Side-chain replacements in a minibinder against Ta0182

The target is the UPF0145 protein Ta0182, or the portion of it given below. The site considered here consists mainly of β-strands, together with one flank of a helix and neighboring loops, and it presents a mixture of nonpolar, polar and charged side chains.

Target sequence: MSDVIMVNTEYIPGKRIVKVFGTIWGITVRSRGLGGNLVAGLRSLAGGEIKEYTKMLSDARNTAMERLQSAAEQIGANAVINVRFDSSDIGQVMTEIVAYGTAVLVEDVTDNIQRVGLS

Starting binder sequence: PPGAAEHLSLKEIRDYRRNLKLLFPEFMKELKKKYPGEVPKMSSQEIENKFKQWLKDNGLYSYAQVIDQ

Predicted structure:
Amino acid sequence: MSDVIMVNTEYIPGKRIVKVFGTIWGITVRSRGLGGNLVAGLRSLAGGEIKEYTKMLSDARNTAMERLQSAAEQIGANAVINVRFDSSDIGQVMTEIVAYGTAVLVEDVTDNIQRVGLS
Amino acid sequence: PPGAAEHLSLKEIRDYRRNLKLLFPEFMKELKKKYPGEVPKMSSQEIENKFKQWLKDNGLYSYAQVIDQ
Repeated sequence: MSDVIMVNTEYIPGKRIVKVFGTIWGITVRSRGLGGNLVAGLRSLAGGEIKEYTKMLSDARNTAMERLQSAAEQIGANAVINVRFDSSDIGQVMTEIVAYGTAVLVEDVTDNIQRVGLS
Repeated sequence: PPGAAEHLSLKEIRDYRRNLKLLFPEFMKELKKKYPGEVPKMSSQEIENKFKQWLKDNGLYSYAQVIDQ
């Protein structure tokens, strides 16, 4: 179980960035997983069989996210900000999904950054 | 290798993705030659498993690692 924070924003409320490691990636390639052989699989997509395909994409996205998280852990980051996804097809057989973001080290904000005493 | 991942450039990840797309047609040519007439009957999962093994057999382990399962 990992405690690496993953967000699609550039800041994490209550945290400040103390180190930037740079951009990291998690990539996965997965078959479309539609039933039957290749011909049946293409017909299923053309026929609007979306539910199984949507689940495959969701599972692949989660795997890419896990690999992104692992990359962050390997370099000593405790957060990834600006997380983004990109995908494409490989030969009408498989889908590749890339998750990427900026690996950072964050710490809790221990002082009051607000202008409470000066307003 | 795992150590190289710390500073992969955008160009490097794009090249990695491009190379997978170039390798797949070459794999498919070999697969069709090995199993004439049988490839249209294979499932996507079966082809994925064979592609992963083909990558390993050709020493392309880093590419094989991105293929789920």

The binder has 69 residues, and its starting form cannot be placed on the target with confidence. All structures and outcomes here are computed, so the verdicts reflect predictions about the interface and not measurements of affinity. Each variant is made from the running best and compared with it.

(1) F24M+K41Y is predicted to bind worse than the starting design. It exchanges an aromatic ring in binder helix 1 for a flexible thioether, and a charged loop residue for an aromatic one. Neither design has a reliable binding mode, so contacts cannot explain the loss or assign it to either replacement. The pair is dropped.

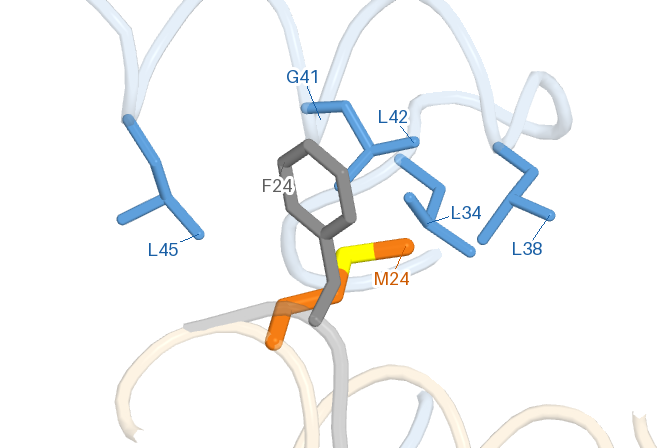
F24M, with the old binder overlaid on the new pose, showing the old side chain in gray, the new one in orange and target Leu34, Leu38, Leu42 and Leu45 in blue. Dashes in these pictures mark polar contacts in a single prediction; the text goes by what most predictions agree on, which may be fewer bonds.

(2) L20N lowers predicted affinity. A polar amide takes the place of a hydrophobic side chain in helix 1. Asparagine is generally a poorer helix former than leucine, which may contribute, but the placement of both designs is too uncertain to support an explanation at the interface. Leu20 stays.

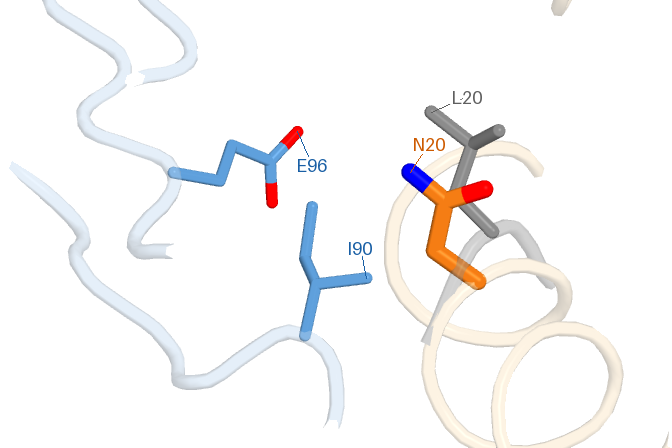
L20N near target Ile90 and Glu96, with the old binder overlaid on the new pose.

(3) S44N leaves predicted affinity about where it was. This position in helix 2 remains polar while growing a little, and the binder still finds no well-defined position on the target. The starting design remains the running best.

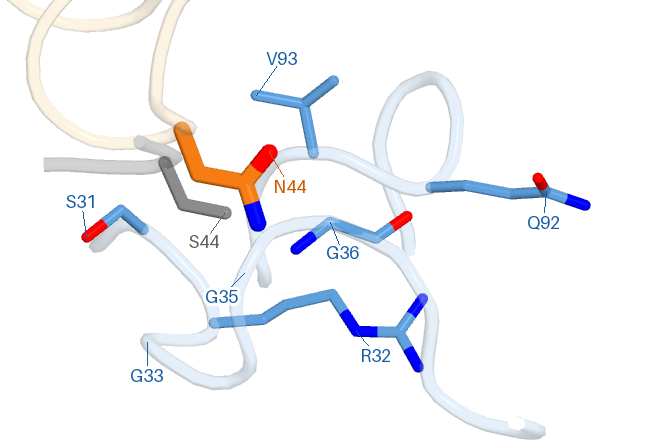
S44N with target Ser31, Arg32, Gly33, Gln92 and Val93.

(4) Q45R+F51S is computed to be unfavorable. Both replacements lie in helix 2, one adding a positive charge and the other removing a large hydrophobic ring. With no dependable model of either complex, their effects cannot be traced or separated, and neither is kept.

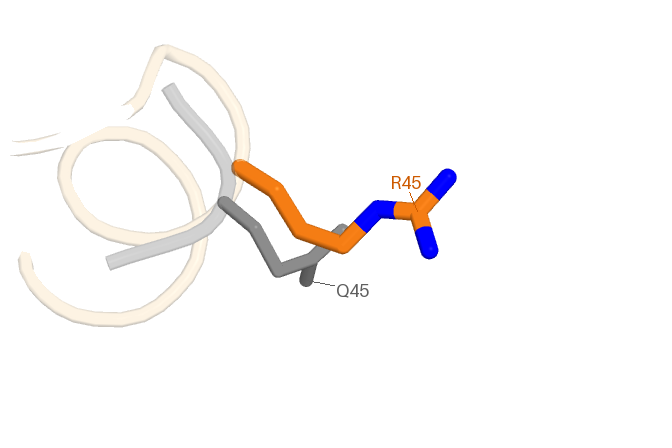
Q45R, with the old binder overlaid on the new pose and no target residue close enough to draw.

(5) I13L is predicted to bind far better and becomes the running best. The binder now adopts a defined pose, in which Leu13 of helix 1 rests against target Trp25, Val98 and Tyr100, a nonpolar patch on the strands. The two side chains are isomers, so the gain probably comes from shape. Leucine branches farther from the backbone, which may fit this patch more closely and is also easier to accommodate in a helix.

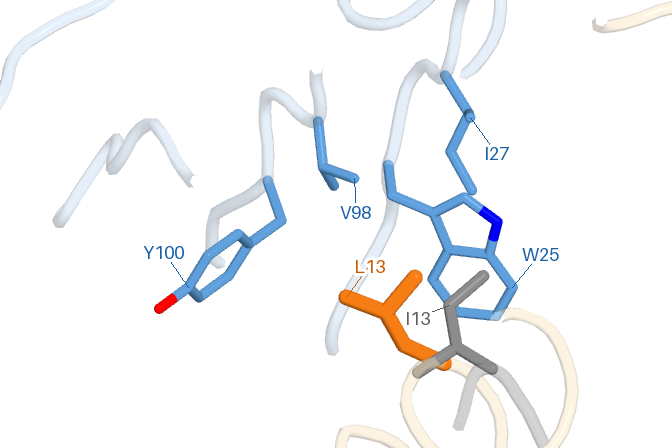
I13L with target Trp25, Ile27, Val98 and Tyr100.

(6) With V66L, predicted affinity is far lower. Binder Val66, in helix 3, contacts target Ile27 and forms a main-chain hydrogen bond with target Val29. Leucine preserves these interactions, so the contacts do not account for the drop. One possibility is that a longer side chain fits poorly where the backbones approach so closely. Val66 is retained.

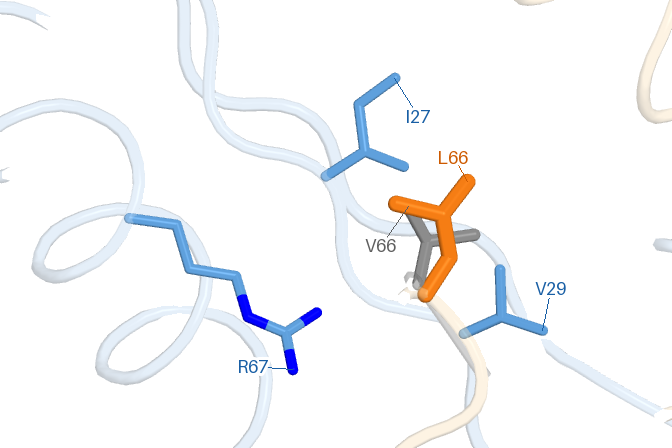
V66L with target Ile27, Val29 and Arg67.

(7) L8G is computed to be favorable and is carried forward. Leu8, in a binder loop, only grazes target Thr23, whereas Gly8 hydrogen-bonds to it backbone to backbone. Other contacts appear as well: binder Glu6 pairs with the main chain of target Trp25, binder His7 lies against target Ile24, and binder Asp68 hydrogen-bonds to target Thr28. The small size and flexibility of glycine plausibly let the N-terminal segment settle alongside the target strand.

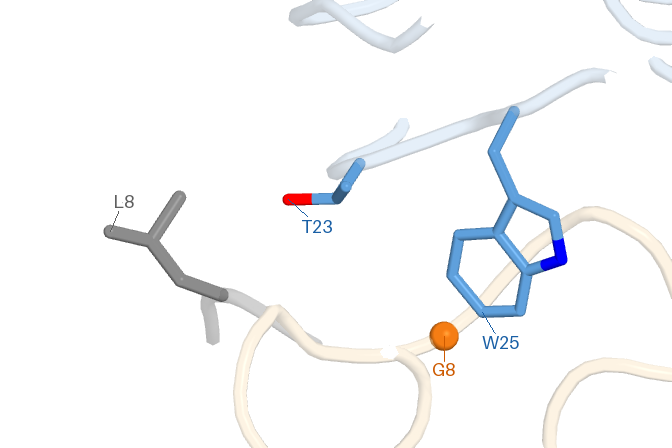
L8G near target Thr23 and Trp25, with the old binder overlaid on the new pose.

(8) G8M+R17K is predicted to bind far worse, and the pose becomes uncertain. In the running best, Gly8 bonds to the target backbone, while Arg17 of helix 1 touches target Val98 and forms salt bridges with target Asp86 and Glu96. Methionine may obstruct the backbone pairing, and lysine keeps the charge but lacks the broad hydrogen-bonding guanidinium group. Either replacement, or both, could be responsible, and both are discarded.

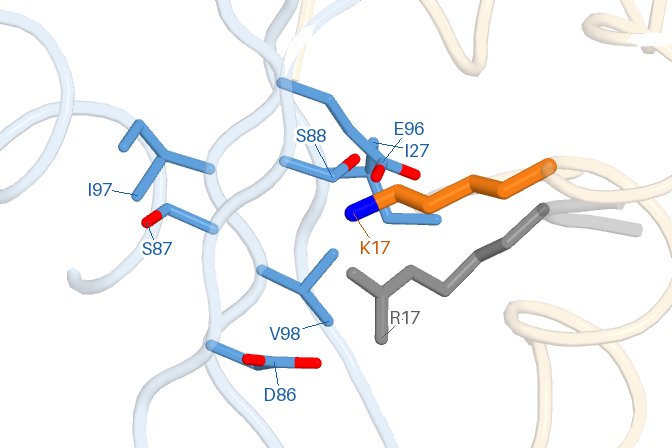
R17K near target Asp86, Ser88, Glu96 and Val98, with the variant overlaid on the earlier design's pose.

(9) L20I is computed to be strongly unfavorable. Binder Leu20 sits against Ile90 in a target loop, which isoleucine scarcely reaches. Farther away, binder Glu6 and Gly8 lose their main-chain bonds to target Trp25 and Thr23, and binder His7 leaves target Ile24. A β-branched residue here may shift helix 1 enough to disturb the N-terminal pairing. The running best keeps Leu20.

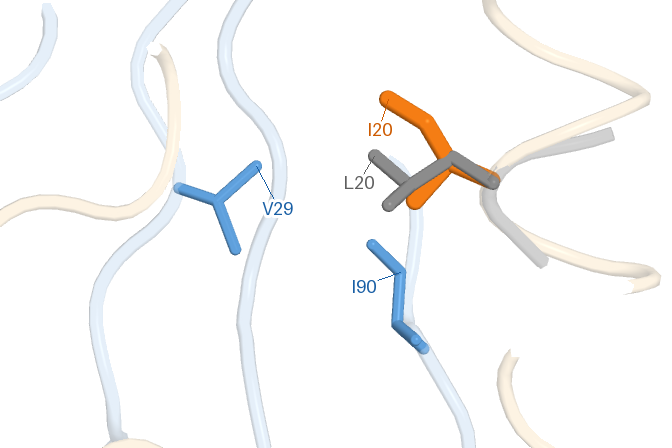
L20I with target Val29 and Ile90.

(10) Q65N makes no appreciable difference to predicted binding and is not adopted. Glutamine and asparagine at this helix 3 position both make only marginal contact with target Arg67, so shortening the side chain appears to give up little.

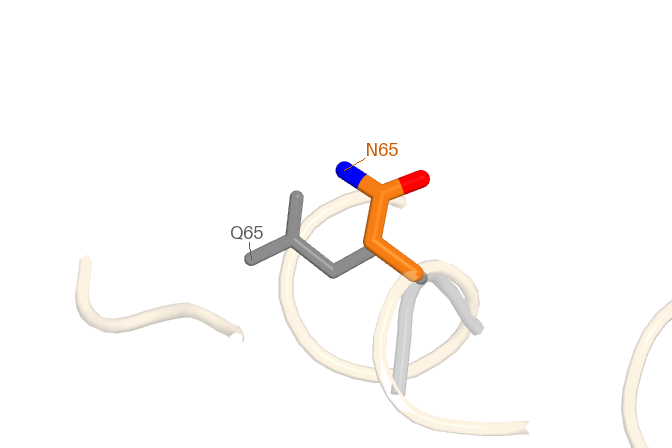
Q65N, with no target residue near enough to be shown.

(11) E6G+S44N raises predicted affinity, and both replacements enter the running best. In the binder's short strand, Gly6 keeps the main-chain bond to target Trp25 but gives up the glutamate's contact with target Ala71. Nearby, binder Ala4 gains a main-chain bond with target Ile27, and both it and binder Ala5 meet target Arg67. Binder Ser44 only brushes the target around Ser31 to Gly36 and Val93, whereas Asn44 hydrogen-bonds to the backbone of target Gly33 and leans on Val93. S44N alone is neutral in variant 3, but that binder lacks a defined pose, so the credit here cannot be divided.

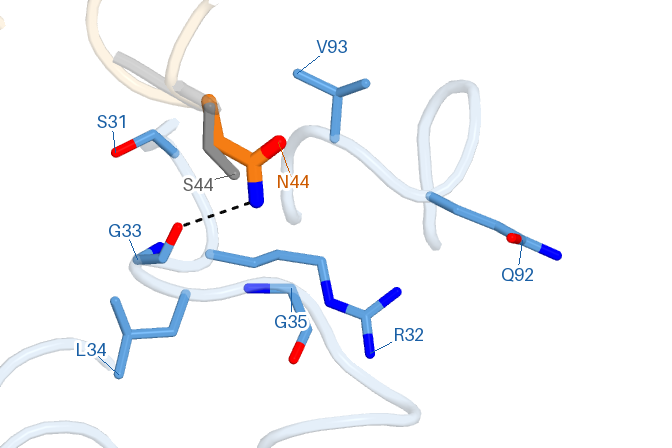
S44N with target Ser31, Arg32, Gly33, Leu34 and Val93.

(12) L10E is predicted to bind about as well as the running best, which stays unchanged. Leu10 in helix 1 contacts target Thr23 and Tyr100, and glutamate retains only the contact with Thr23. The tolerance of a charge suggests that this position lies at the rim of the nonpolar patch.

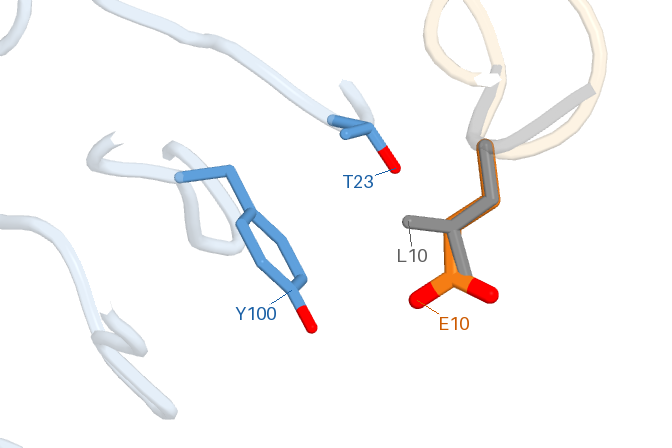
L10E with target Thr23 and Tyr100.

(13) V66T is computed to be neutral and is not kept. Threonine resembles valine in size and branching, with a hydroxyl in place of a methyl group. It loses side-chain contact with target Val29 but still touches target Ile27, and its backbone keeps the hydrogen bonds to target Val29 and Arg67. These appear to be sufficient.

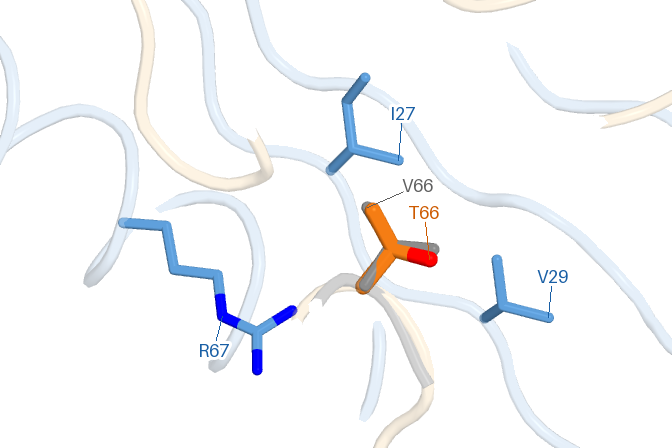
V66T with target Ile27, Val29 and Arg67.

(14) With G6V, predicted affinity is essentially unchanged. Valine reaches Ile75 on the target helix, and the strand pairing slips by one residue: binder Ala5 takes over the bond to target Trp25, and binder Gly3 replaces Ala4 opposite target Ile27. Binder Pro2 gains a backbone hydrogen bond to target Arg67, while Ala5 loses contact with that arginine and Gly3 loses its bond to Trp25. The gains and losses seem to balance, and Gly6 stays.

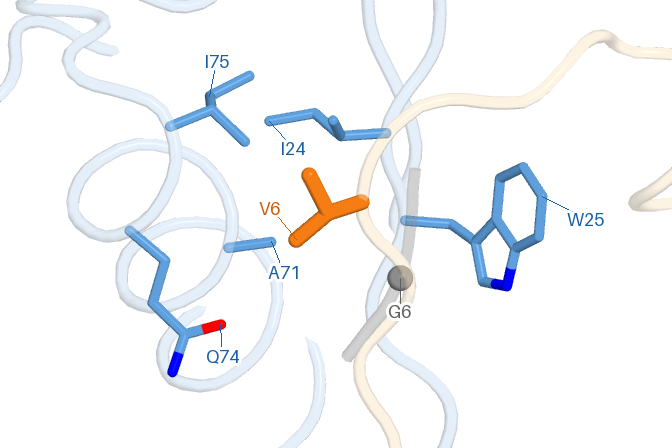
G6V with target Ile24, Trp25, Ala71, Gln74 and Ile75.

(15) L10A has little effect on predicted binding. Alanine gives up the leucine's packing against target Thr23 and Tyr100, and its contact with Thr23 is a backbone hydrogen bond. Together with L10E, this indicates that a large hydrophobic side chain is dispensable here. The running best is unchanged.

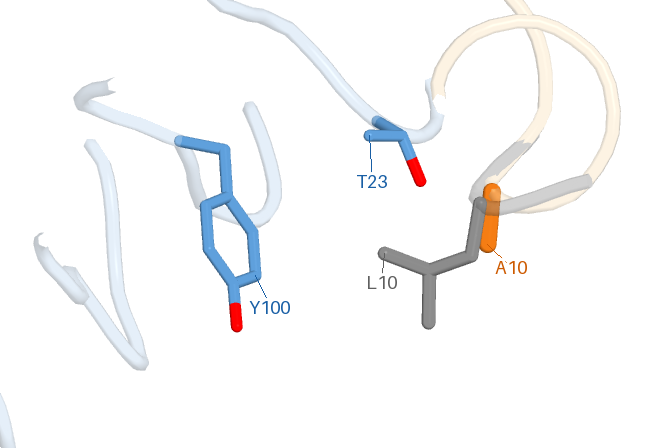
L10A with target Thr23 and Tyr100.

(16) V66A is predicted to bind about equally well and is not carried forward. Alanine loses the packing against target Ile27 and Val29 and the hydrogen bond to target Arg67, yet holds the main-chain pairing with Val29. The position thus seems to accept residues of valine's size or smaller, although the unfavorable leucine is tested only in an earlier running best.

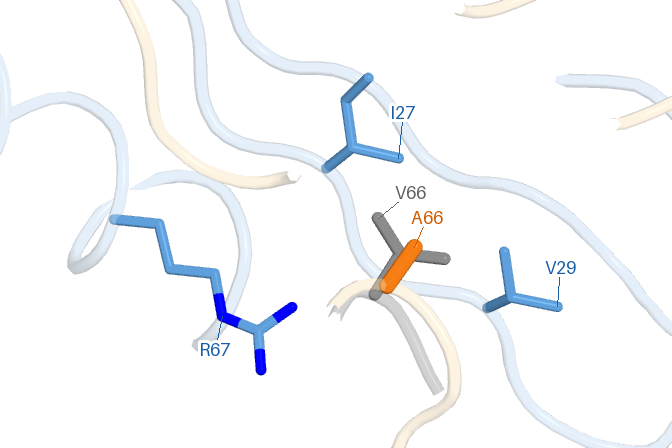
V66A with target Ile27, Val29 and Arg67.

(17) G3S leaves predicted affinity level, and Gly3 is retained. This residue in the binder's N-terminal loop hydrogen-bonds through its backbone to target Trp25. Serine does the same, and its hydroxyl adds no new contact, which is consistent with the neutral result.

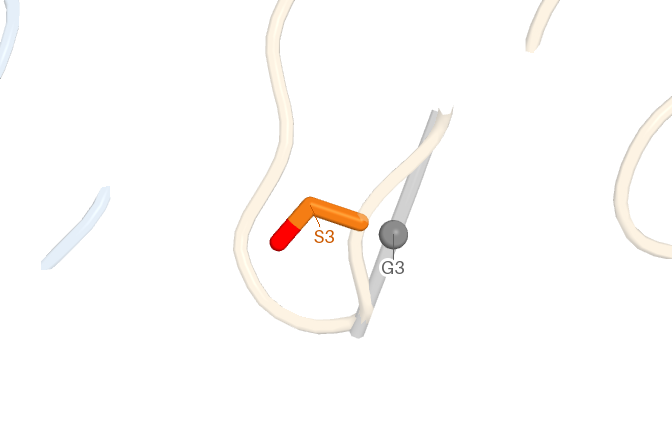
G3S, with no target residue within drawing distance.

(18) L13I is predicted to bind worse. Isoleucine still touches target Trp25 and picks up target Ile27, but it loses target Val98 and Tyr100. This reversal of variant 5 supports the inference that leucine's shape lets it span the nonpolar patch, and that equal hydrophobicity is not enough. Leu13 remains.

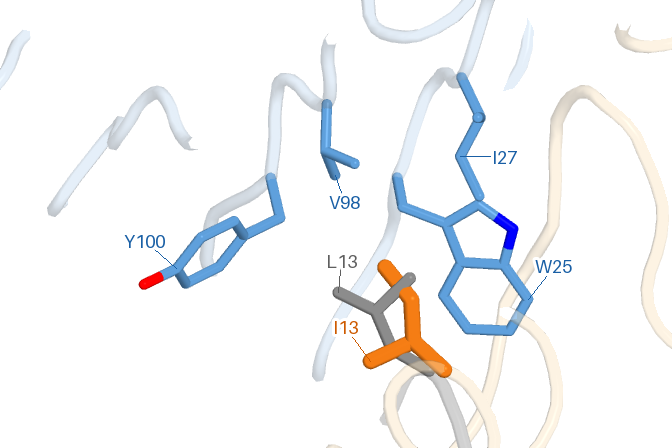
L13I with target Trp25, Ile27, Val98 and Tyr100.

(19) E48S gives higher predicted affinity and is adopted. Glu48 in helix 2 contacts target Arg30, Ser31 and Met94 and hydrogen-bonds to the Ser31 backbone, whereas serine touches only Met94. The loss of contacts does not itself explain an improvement. A small neutral residue may relieve crowding or avoid the cost of partly burying a carboxylate.

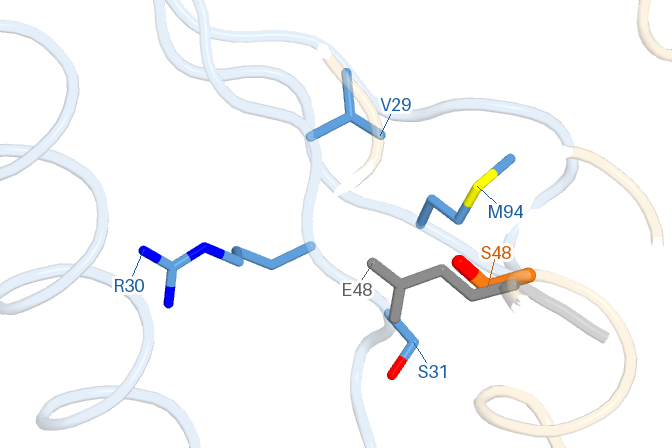
E48S with target Val29, Arg30, Ser31 and Met94.

The best design overall is variant 19, which carries E6G+L8G+I13L+S44N+E48S relative to the start. It is predicted to bind far better than the starting design, and its interface is modelled with confidence.

Final binder sequence: PPGAAGHGSLKELRDYRRNLKLLFPEFMKELKKKYPGEVPKMSNQEISNKFKQWLKDNGLYSYAQVIDQ

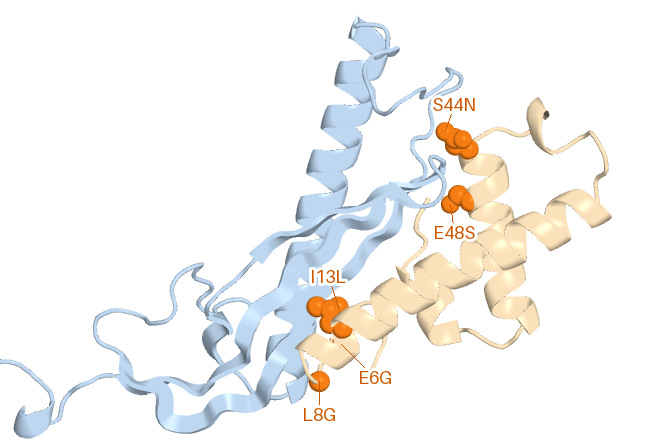
The final complex, with the target in pale blue, the binder in pale orange and the side chains that differ from the start as orange spheres.

The predictions favor a binder that pairs its backbone with the target strand running from Thr23 to Val29. Binder Ala4, Gly6, Gly8 and Val66 bond to target Ile27, Trp25, Thr23 and Val29, respectively, and binder Asp68 adds pairing with Val29 and a salt bridge to target Arg67. Glycine is preferred at position 8, position 6 accepts glycine or valine, and position 66 accepts valine, threonine or alanine.

On binder helix 1, the predictions favor leucine at position 13, against target Trp25, Val98 and Tyr100, and at position 20, against target Ile90. Binder Arg17 and Lys21 supply positive charge to the acidic patch of target Asp86 and Glu96, although neither is tested alone. Binder Phe24, Asn44, Ile47 and Phe51 cover the region of target Val93 and Met94 in the model, and beside them serine is preferred to glutamate at position 48.

Binder positions 3, 10 and 65 tolerate the replacements tried. The predictions argue against isoleucine at 13 or 20, asparagine at 20, leucine at 66 and a bulky side chain at 8. Against this target, even an exchange between similar hydrophobic residues can change predicted affinity greatly, so side-chain length and branching deserve as much attention as polarity.